A nanobody against a sulfurtransferase TusA family protein

Target sequence: MEKINCLGEICPIPIIHLQKQIHKIQNGEVIMIITDHSCTLSSIKDFCKKHTFSYQSEEVITGVWEIEVYKTL

Starting nanobody, numbered sequentially along the chain: EVQLVESGGGLVQAGGSLRLSCAASGFISDDNDSYWYRQAPGKEREWVAAILDDGYTMYADSVKGRFTISRDNSKNTVYLQMNSLKPEDTAVYYCNVVENLGVYRKNSYWGQGTQVTVSS

A model of the two together, with the target as the first chain:
Amino acid sequence: MEKINCLGEICPIPIIHLQKQIHKIQNGEVIMIITDHSCTLSSIKDFCKKHTFSYQSEEVITGVWEIEVYKTL
Amino acid sequence: EVQLVESGGGLVQAGGSLRLSCAASGFISDDNDSYWYRQAPGKEREWVAAILDDGYTMYADSVKGRFTISRDNSKNTVYLQMNSLKPEDTAVYYCNVVENLGVYRKNSYWGQGTQVTVSS
């Protein structure tokens, strides 16, 4: 699982990284985004809807989310 | 410590061009992501352009086709070529350089900004 460190990054920076990874996600790879900005959660939701991807998020400590993005089966 | 200095801003008429530079005053790893942002008076800072560590580039829709980001790692400098400037491009432009040091660790550097003013 590839992890992309987006701590301190504002929208839309995490989406830029996901855009670069679309081919890997379509091939069944899981990409993890690590963020401390709540707007990233909404942006990832919209990104997943657009590309028919799924996501799973966990607030691993207060204000920090780990978000797995993967191809919907 | 690393400091980023933007330059190349100024006053230009609509339709004109400017080239912004962002030079680092210390060592930054070639594995950096670099960004340009801008902030107009009374507005939130917005992302303009990105160049990732592998050279992947992306632009905000409002500047796509007019602005070009580039990087010269031998000079520790990031550039923003701005063509076909509009009054709406008037803002303070900031560069941001990010070194990724691990899963939860990074250095993020910001410049002080350079003013771009586009007159009609």

All structures and effects described here come from a structural model, so they are plausible predictions that have not been verified by measurement.

Trial 1. With N100Y, the binder was predicted to grip the target far better. In CDR3, Asn100 had only grazed target Asn5, whereas tyrosine packed against it, probably because the ring reaches farther and offers a broad face. Elsewhere, binder Asp53 gained a salt bridge to target Lys20, and binder Arg105 lost its backbone hydrogen bond to Asn5. This variant became the template, the best design so far and the basis for further substitutions.

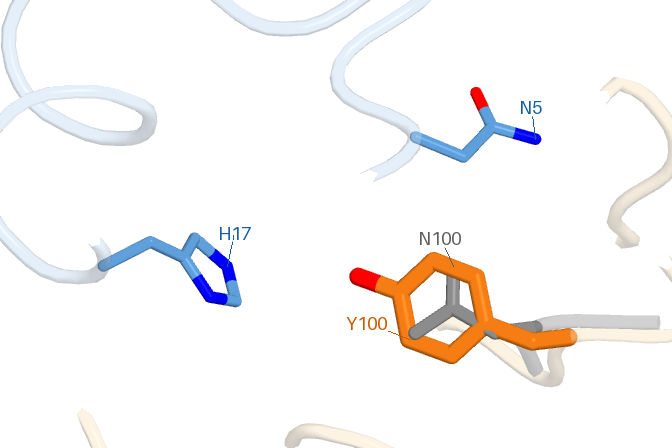
N100Y with target Asn5 and His17, showing the old side chain in gray, the new one in orange and target residues in blue. Here and below, any dashes link polar atoms that lie close in one sampled model; only those that persist from model to model count as bonds in the text.

Trial 2. D54Q was assessed next, and in the model it badly underperformed the template. Asp54 in CDR2 had packed against target Lys20 and formed a salt bridge with it, while neutral glutamine made no lasting contact. Losing the charge pair may have contributed, though that need not be the whole explanation.

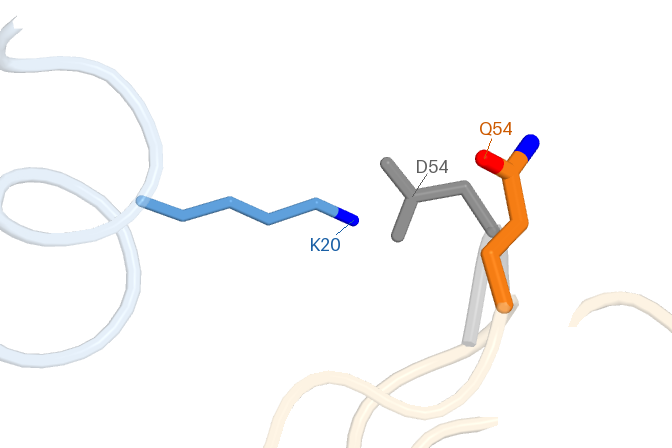
D54Q with target Lys20.

Trial 3. The computed interaction of the Y35N/L52R variant was much weaker than the template's, and no reliable binding arrangement emerged. Tyr35 in CDR1 had rested on target Ile13 and hydrogen-bonded to His17, while Leu52 in CDR2 had lain against Ile16, His17 and Lys20. Asparagine lacks tyrosine's reach, and arginine brings positive charge near a lysine, so either could have been responsible.

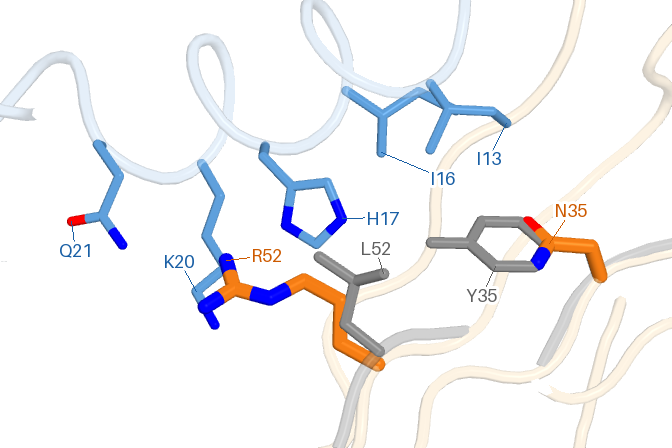
Y35N/L52R laid onto the earlier design's pose, with target Ile13, Ile16, His17 and Lys20.

Trial 4. According to the prediction, Y56E/Y104F made the binder far worse at holding the target, leaving its placement uncertain. Tyr56 in CDR2 had packed on target Lys20, and Tyr104 in CDR3 had contacted Ile34 and hydrogen-bonded to Glu66. Glutamate removed the first ring, and phenylalanine removed the hydroxyl from the second. Their effects could not be separated.

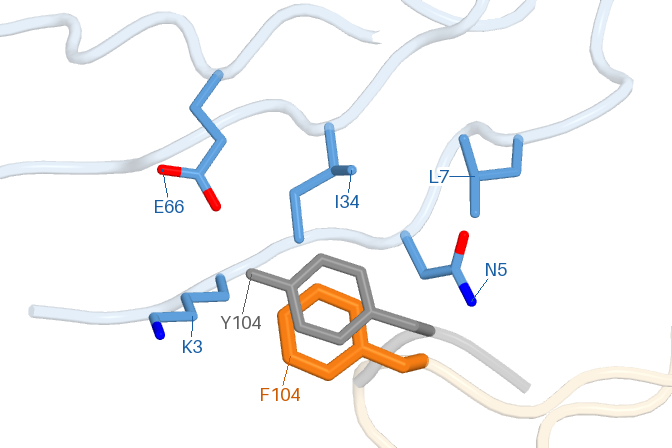
Y104F with target Ile34, Glu66 and neighboring residues.

Trial 5. With L52S/Y104H, the modelled grip was much poorer, and the binder found no convincing position. Serine is probably too small to replace leucine against target Ile16, His17 and Lys20. Histidine, shorter than tyrosine, might struggle to span Ile34 and Glu66. Either loss could account for the result.

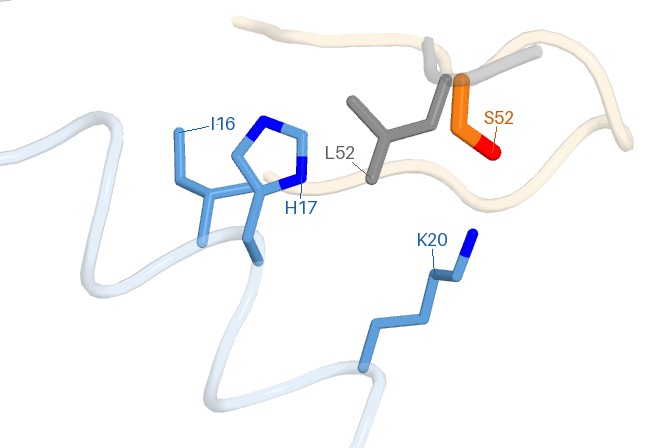
L52S laid onto the earlier design's pose, with target Ile16, His17 and Lys20.

Trial 6. When V98L/R105Q was assessed, its predicted binding fell far short of the template's. Both positions lie in CDR3. Leu98 packed on target Glu9, which valine had only brushed, and Gln105 stayed as marginal to Asn5 as arginine had been. Meanwhile, framework Tyr37 lost its contact with target Ile10. Trading a hydrophobic pairing for leucine against an acidic residue may have been costly, but neither substitution was tested alone.

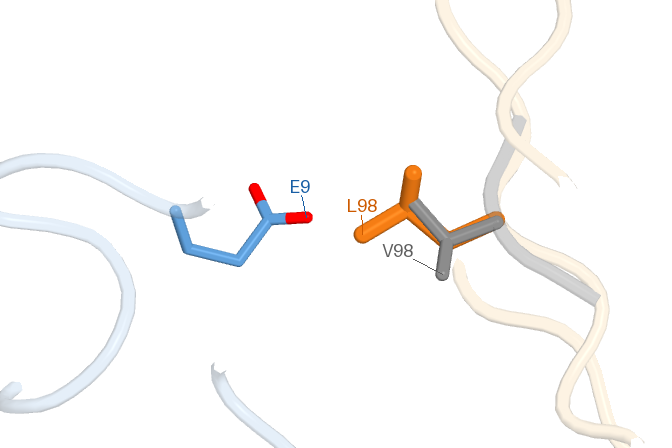
V98L with target Glu9.

Trial 7. The interaction made by the Y104K variant lost a great deal of predicted strength, and the model could not place the binder with confidence. Lysine might in principle pair with target Glu66, but it has no ring to lay against Ile34. This single substitution suggests that charge complementarity cannot replace tyrosine's combination of packing and hydrogen bonding.

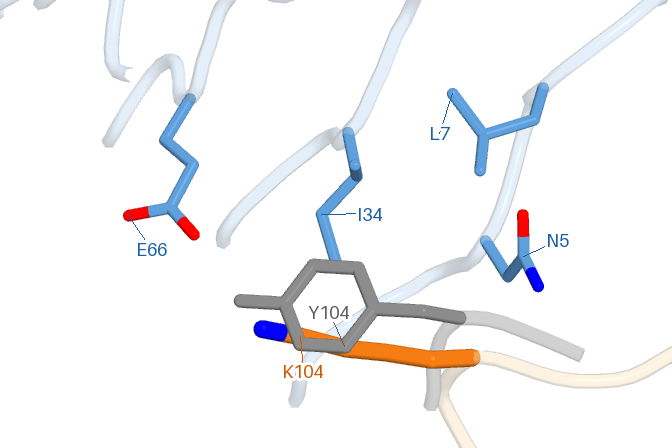
Y104K with target Asn5, Leu7, Ile34 and Glu66.

Trial 8. By the prediction, Y56F/G102D left the binder about as good at holding the target as before. Phe56 kept tyrosine's contact with target Lys20 and added Gln19, so the hydroxyl appeared dispensable. Asp102 in CDR3, like glycine, hardly reached Asn5. The substitutions could have been neutral or could have offset each other, and neither was carried forward from this trial.

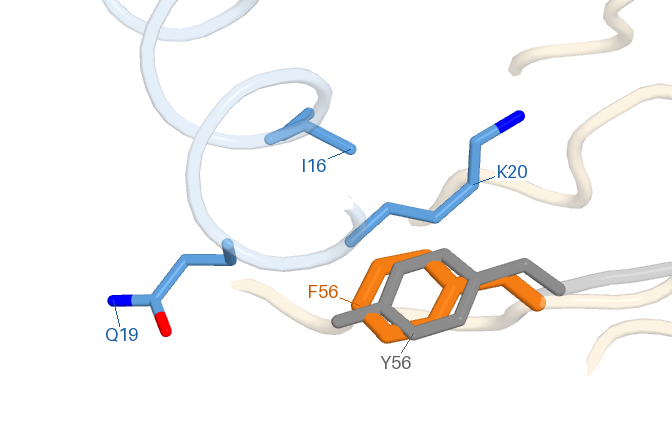
Y56F with target Ile16, Gln19 and Lys20.

Trial 9. With D33A/Y56T, the binder was expected to grip far less well, and it had no dependable docked position. Asp33 in CDR1 had only skimmed target His17, while Tyr56 had packed on Lys20. Threonine probably covers the lysine's long hydrocarbon stem less well than a ring, although losing Asp33 could also have mattered.

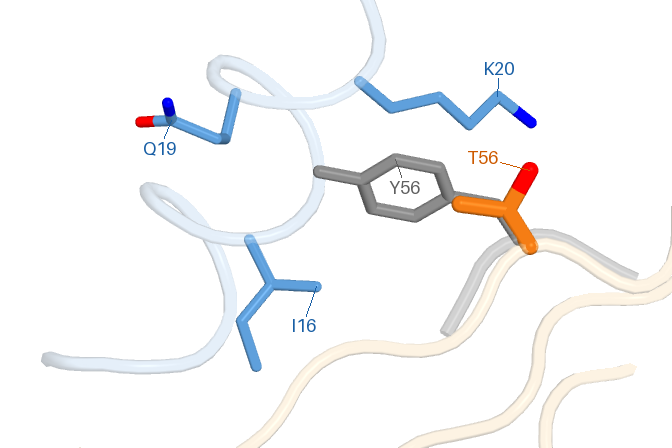
Y56T laid onto the earlier design's pose, with target Ile16, Gln19 and Lys20.

Trial 10. Assessed in the model, Y56F/E99T outperformed the template. Phe56 lay against target Ile16, Gln19 and Lys20, where tyrosine had contacted only Lys20. Position 99 in CDR3 made no steady contact as either glutamate or threonine. The broader packing is a plausible contributor, but Y56F had brought no net gain alongside G102D, so an indirect effect of Thr99 is also possible. Both substitutions entered the template.

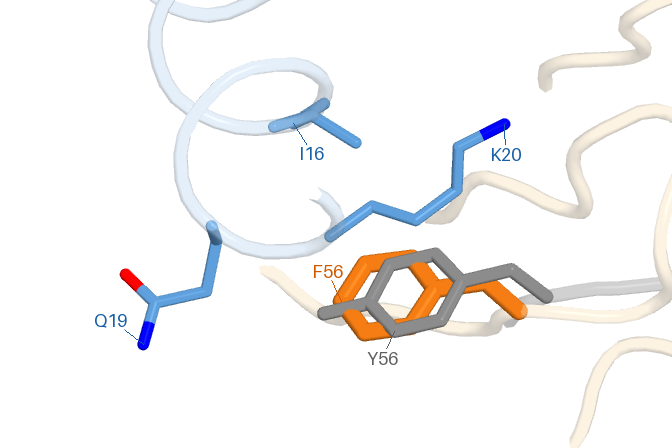
Y56F with target Ile16, Gln19 and Lys20.

Trial 11. The G102L variant's interaction was computed to be weaker than the template's. Leucine, like glycine, made only glancing contact with target Asn5, so the contacts do not explain the decline. Glycine may allow a loop shape that leucine adopts less easily.

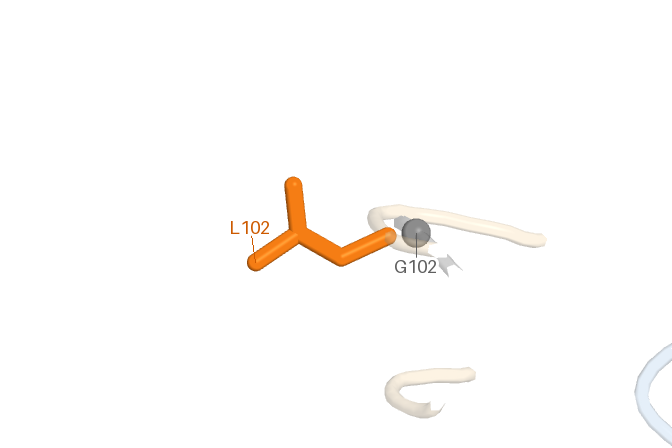
G102L, with no target residue close enough to be drawn.

Trial 12. The prediction was that D33L made the binder much worse at holding the target, with no trustworthy arrangement of the complex. Asp33's faint contact with target His17 hardly explains so large an effect. A small acidic residue may support CDR1 or suit the nearby histidine, which would also fit the result for D33A/Y56T.

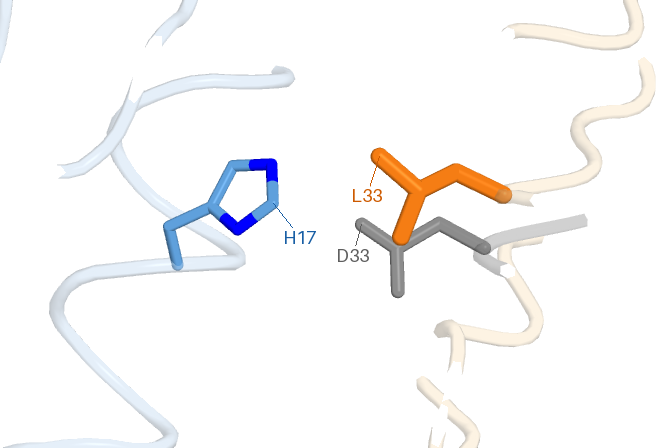
D33L with target His17.

Trial 13. With A50L, the predicted grip deteriorated sharply, and the binder's position became uncertain. Ala50 in CDR2 had packed directly on target Ile16, which binder Trp47, Leu52, Phe56 and Met58 also contacted. Leucine suits that hydrophobic chemistry, but there was probably no room for it.

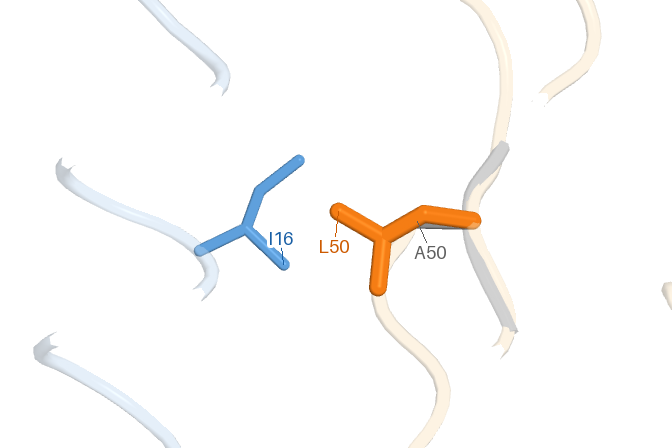
A50L laid onto the earlier design's pose, with target Ile16.

Trial 14. On assessment, D54G/M58D surpassed the template in predicted binding. In CDR2, Gly54 gave up aspartate's packing and salt bridge with target Lys20, while Asp58 kept methionine's contact with Ile16 but lost Gln19. Binder Asp53 exchanged its own salt bridge to Lys20 for a backbone hydrogen bond. These losses do not readily explain a gain. Glycine may have let the loop settle differently, as glutamine could not, or Asp58 may have helped. Evidently the salt bridges were not essential, and both substitutions joined the template.

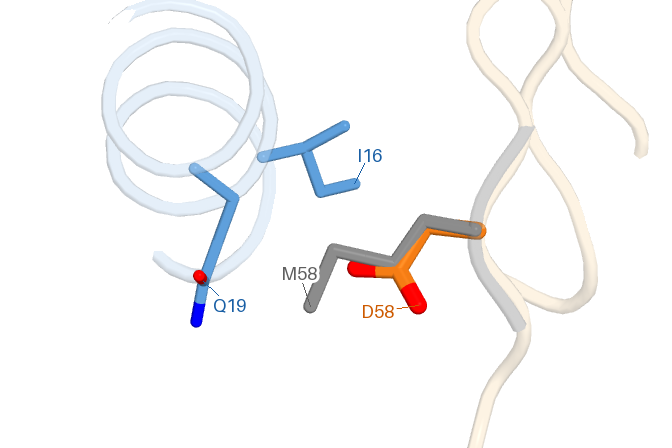
M58D with target Ile16 and Gln19.

Trial 15. The interaction made by the Y35T variant lost much of the template's modelled strength. Threonine still touched target Ile13 but lacked tyrosine's hydrogen bond to His17. Binder Asp33 now bonded to His17, but also pressed against the like-charged target Glu9. Binder Ala50 lost Ile16, and both Leu52 and Asp53 lost Lys20. The long tyrosine therefore seemed to help seat CDR2 as well.

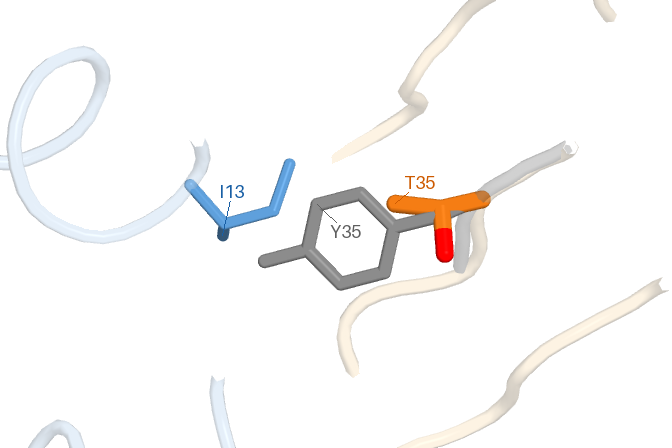
Y35T with target Ile13, the old binder laid onto the new pose.

Trial 16. According to the model, K106I left the binder far less able to hold the target, with no well-defined placement. Lys106 in CDR3 had packed on target Asn5 and Leu7, hydrogen-bonded to both backbones and formed a salt bridge with Glu9. Isoleucine offers hydrocarbon but no charged amine, so it could not supply those polar interactions.

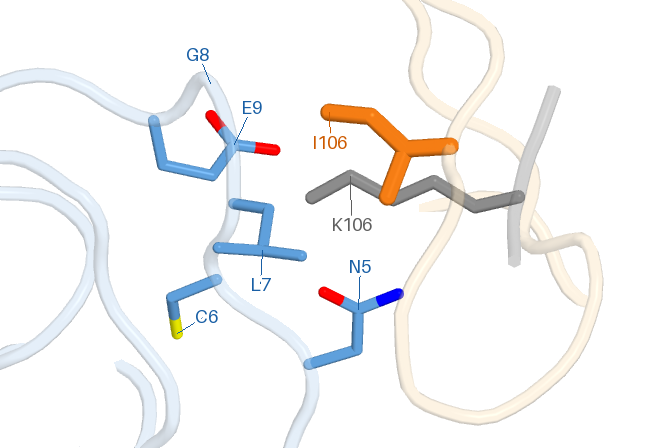
K106I with target Asn5, Leu7, Glu9 and neighboring residues.

Trial 17. With L52R, the binder was predicted to grip far worse and could not be docked convincingly. Leucine had fitted against target Ile16, His17 and Lys20, where arginine's length and positive charge probably caused crowding or repulsion. This time the substitution was harmful without Y35N accompanying it.

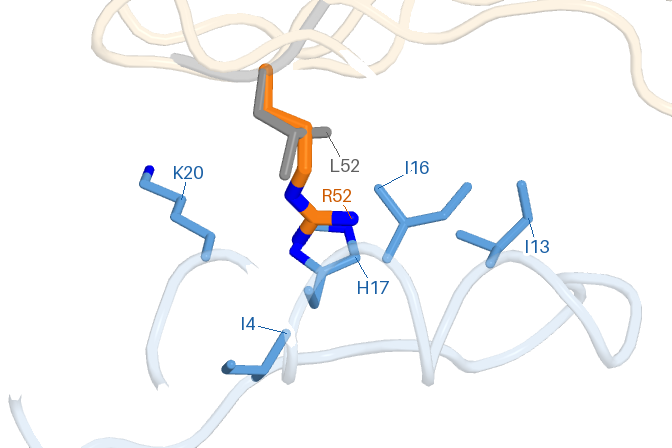
L52R laid onto the earlier design's pose, with target Ile13, Ile16, His17 and Lys20.

The best design was the template from trial 14, carrying D54G/Y56F/M58D/E99T/N100Y. It had a confidently modelled interface and was predicted to bind far better than the starting nanobody.

Final sequence: EVQLVESGGGLVQAGGSLRLSCAASGFISDDNDSYWYRQAPGKEREWVAAILDGGFTDYADSVKGRFTISRDNSKNTVYLQMNSLKPEDTAVYYCNVVTYLGVYRKNSYWGQGTQVTVSS

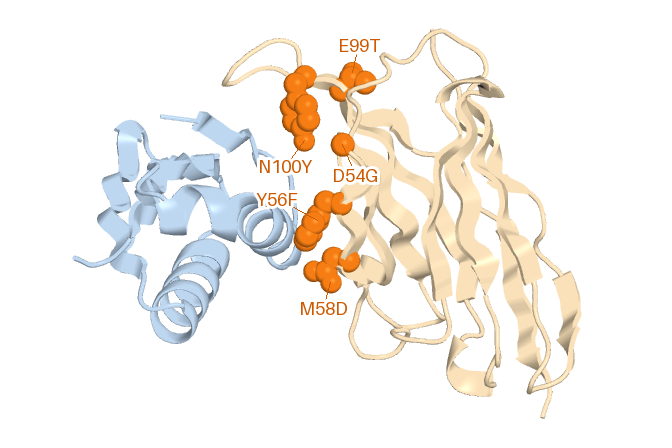
The final complex, with the target in pale blue, the binder in pale orange and side chains that differ from the start as orange spheres.

Along the target's helix, from Ile13 to Lys20, the predictions favor closely fitted, mostly hydrophobic side chains: a small Ala50, leucine at 52, an aromatic ring at 56, and Tyr35 bridging target Ile13 and His17. Framework Trp47 and Tyr37, never varied, cover target Ile13, Ile16 and Ile10. At the target's strands and adjoining loop, they favor Tyr100 against Asn5, Tyr104 spanning Ile34 and Glu66, and Lys106 engaging Glu9 and the nearby backbone. Binder Val103, also unvaried, packs on Lys3 and makes a backbone hydrogen bond to Asn5.

The predictions argue against extra bulk at binder position 50, arginine at 52, glutamine at 54, shortening Tyr35, or replacing Tyr104 or Lys106. They also favor keeping Asp33 and Gly102 over leucine, despite their faint contacts. Salt bridges to target Lys20 appear optional, whereas packing against it persisted in every template.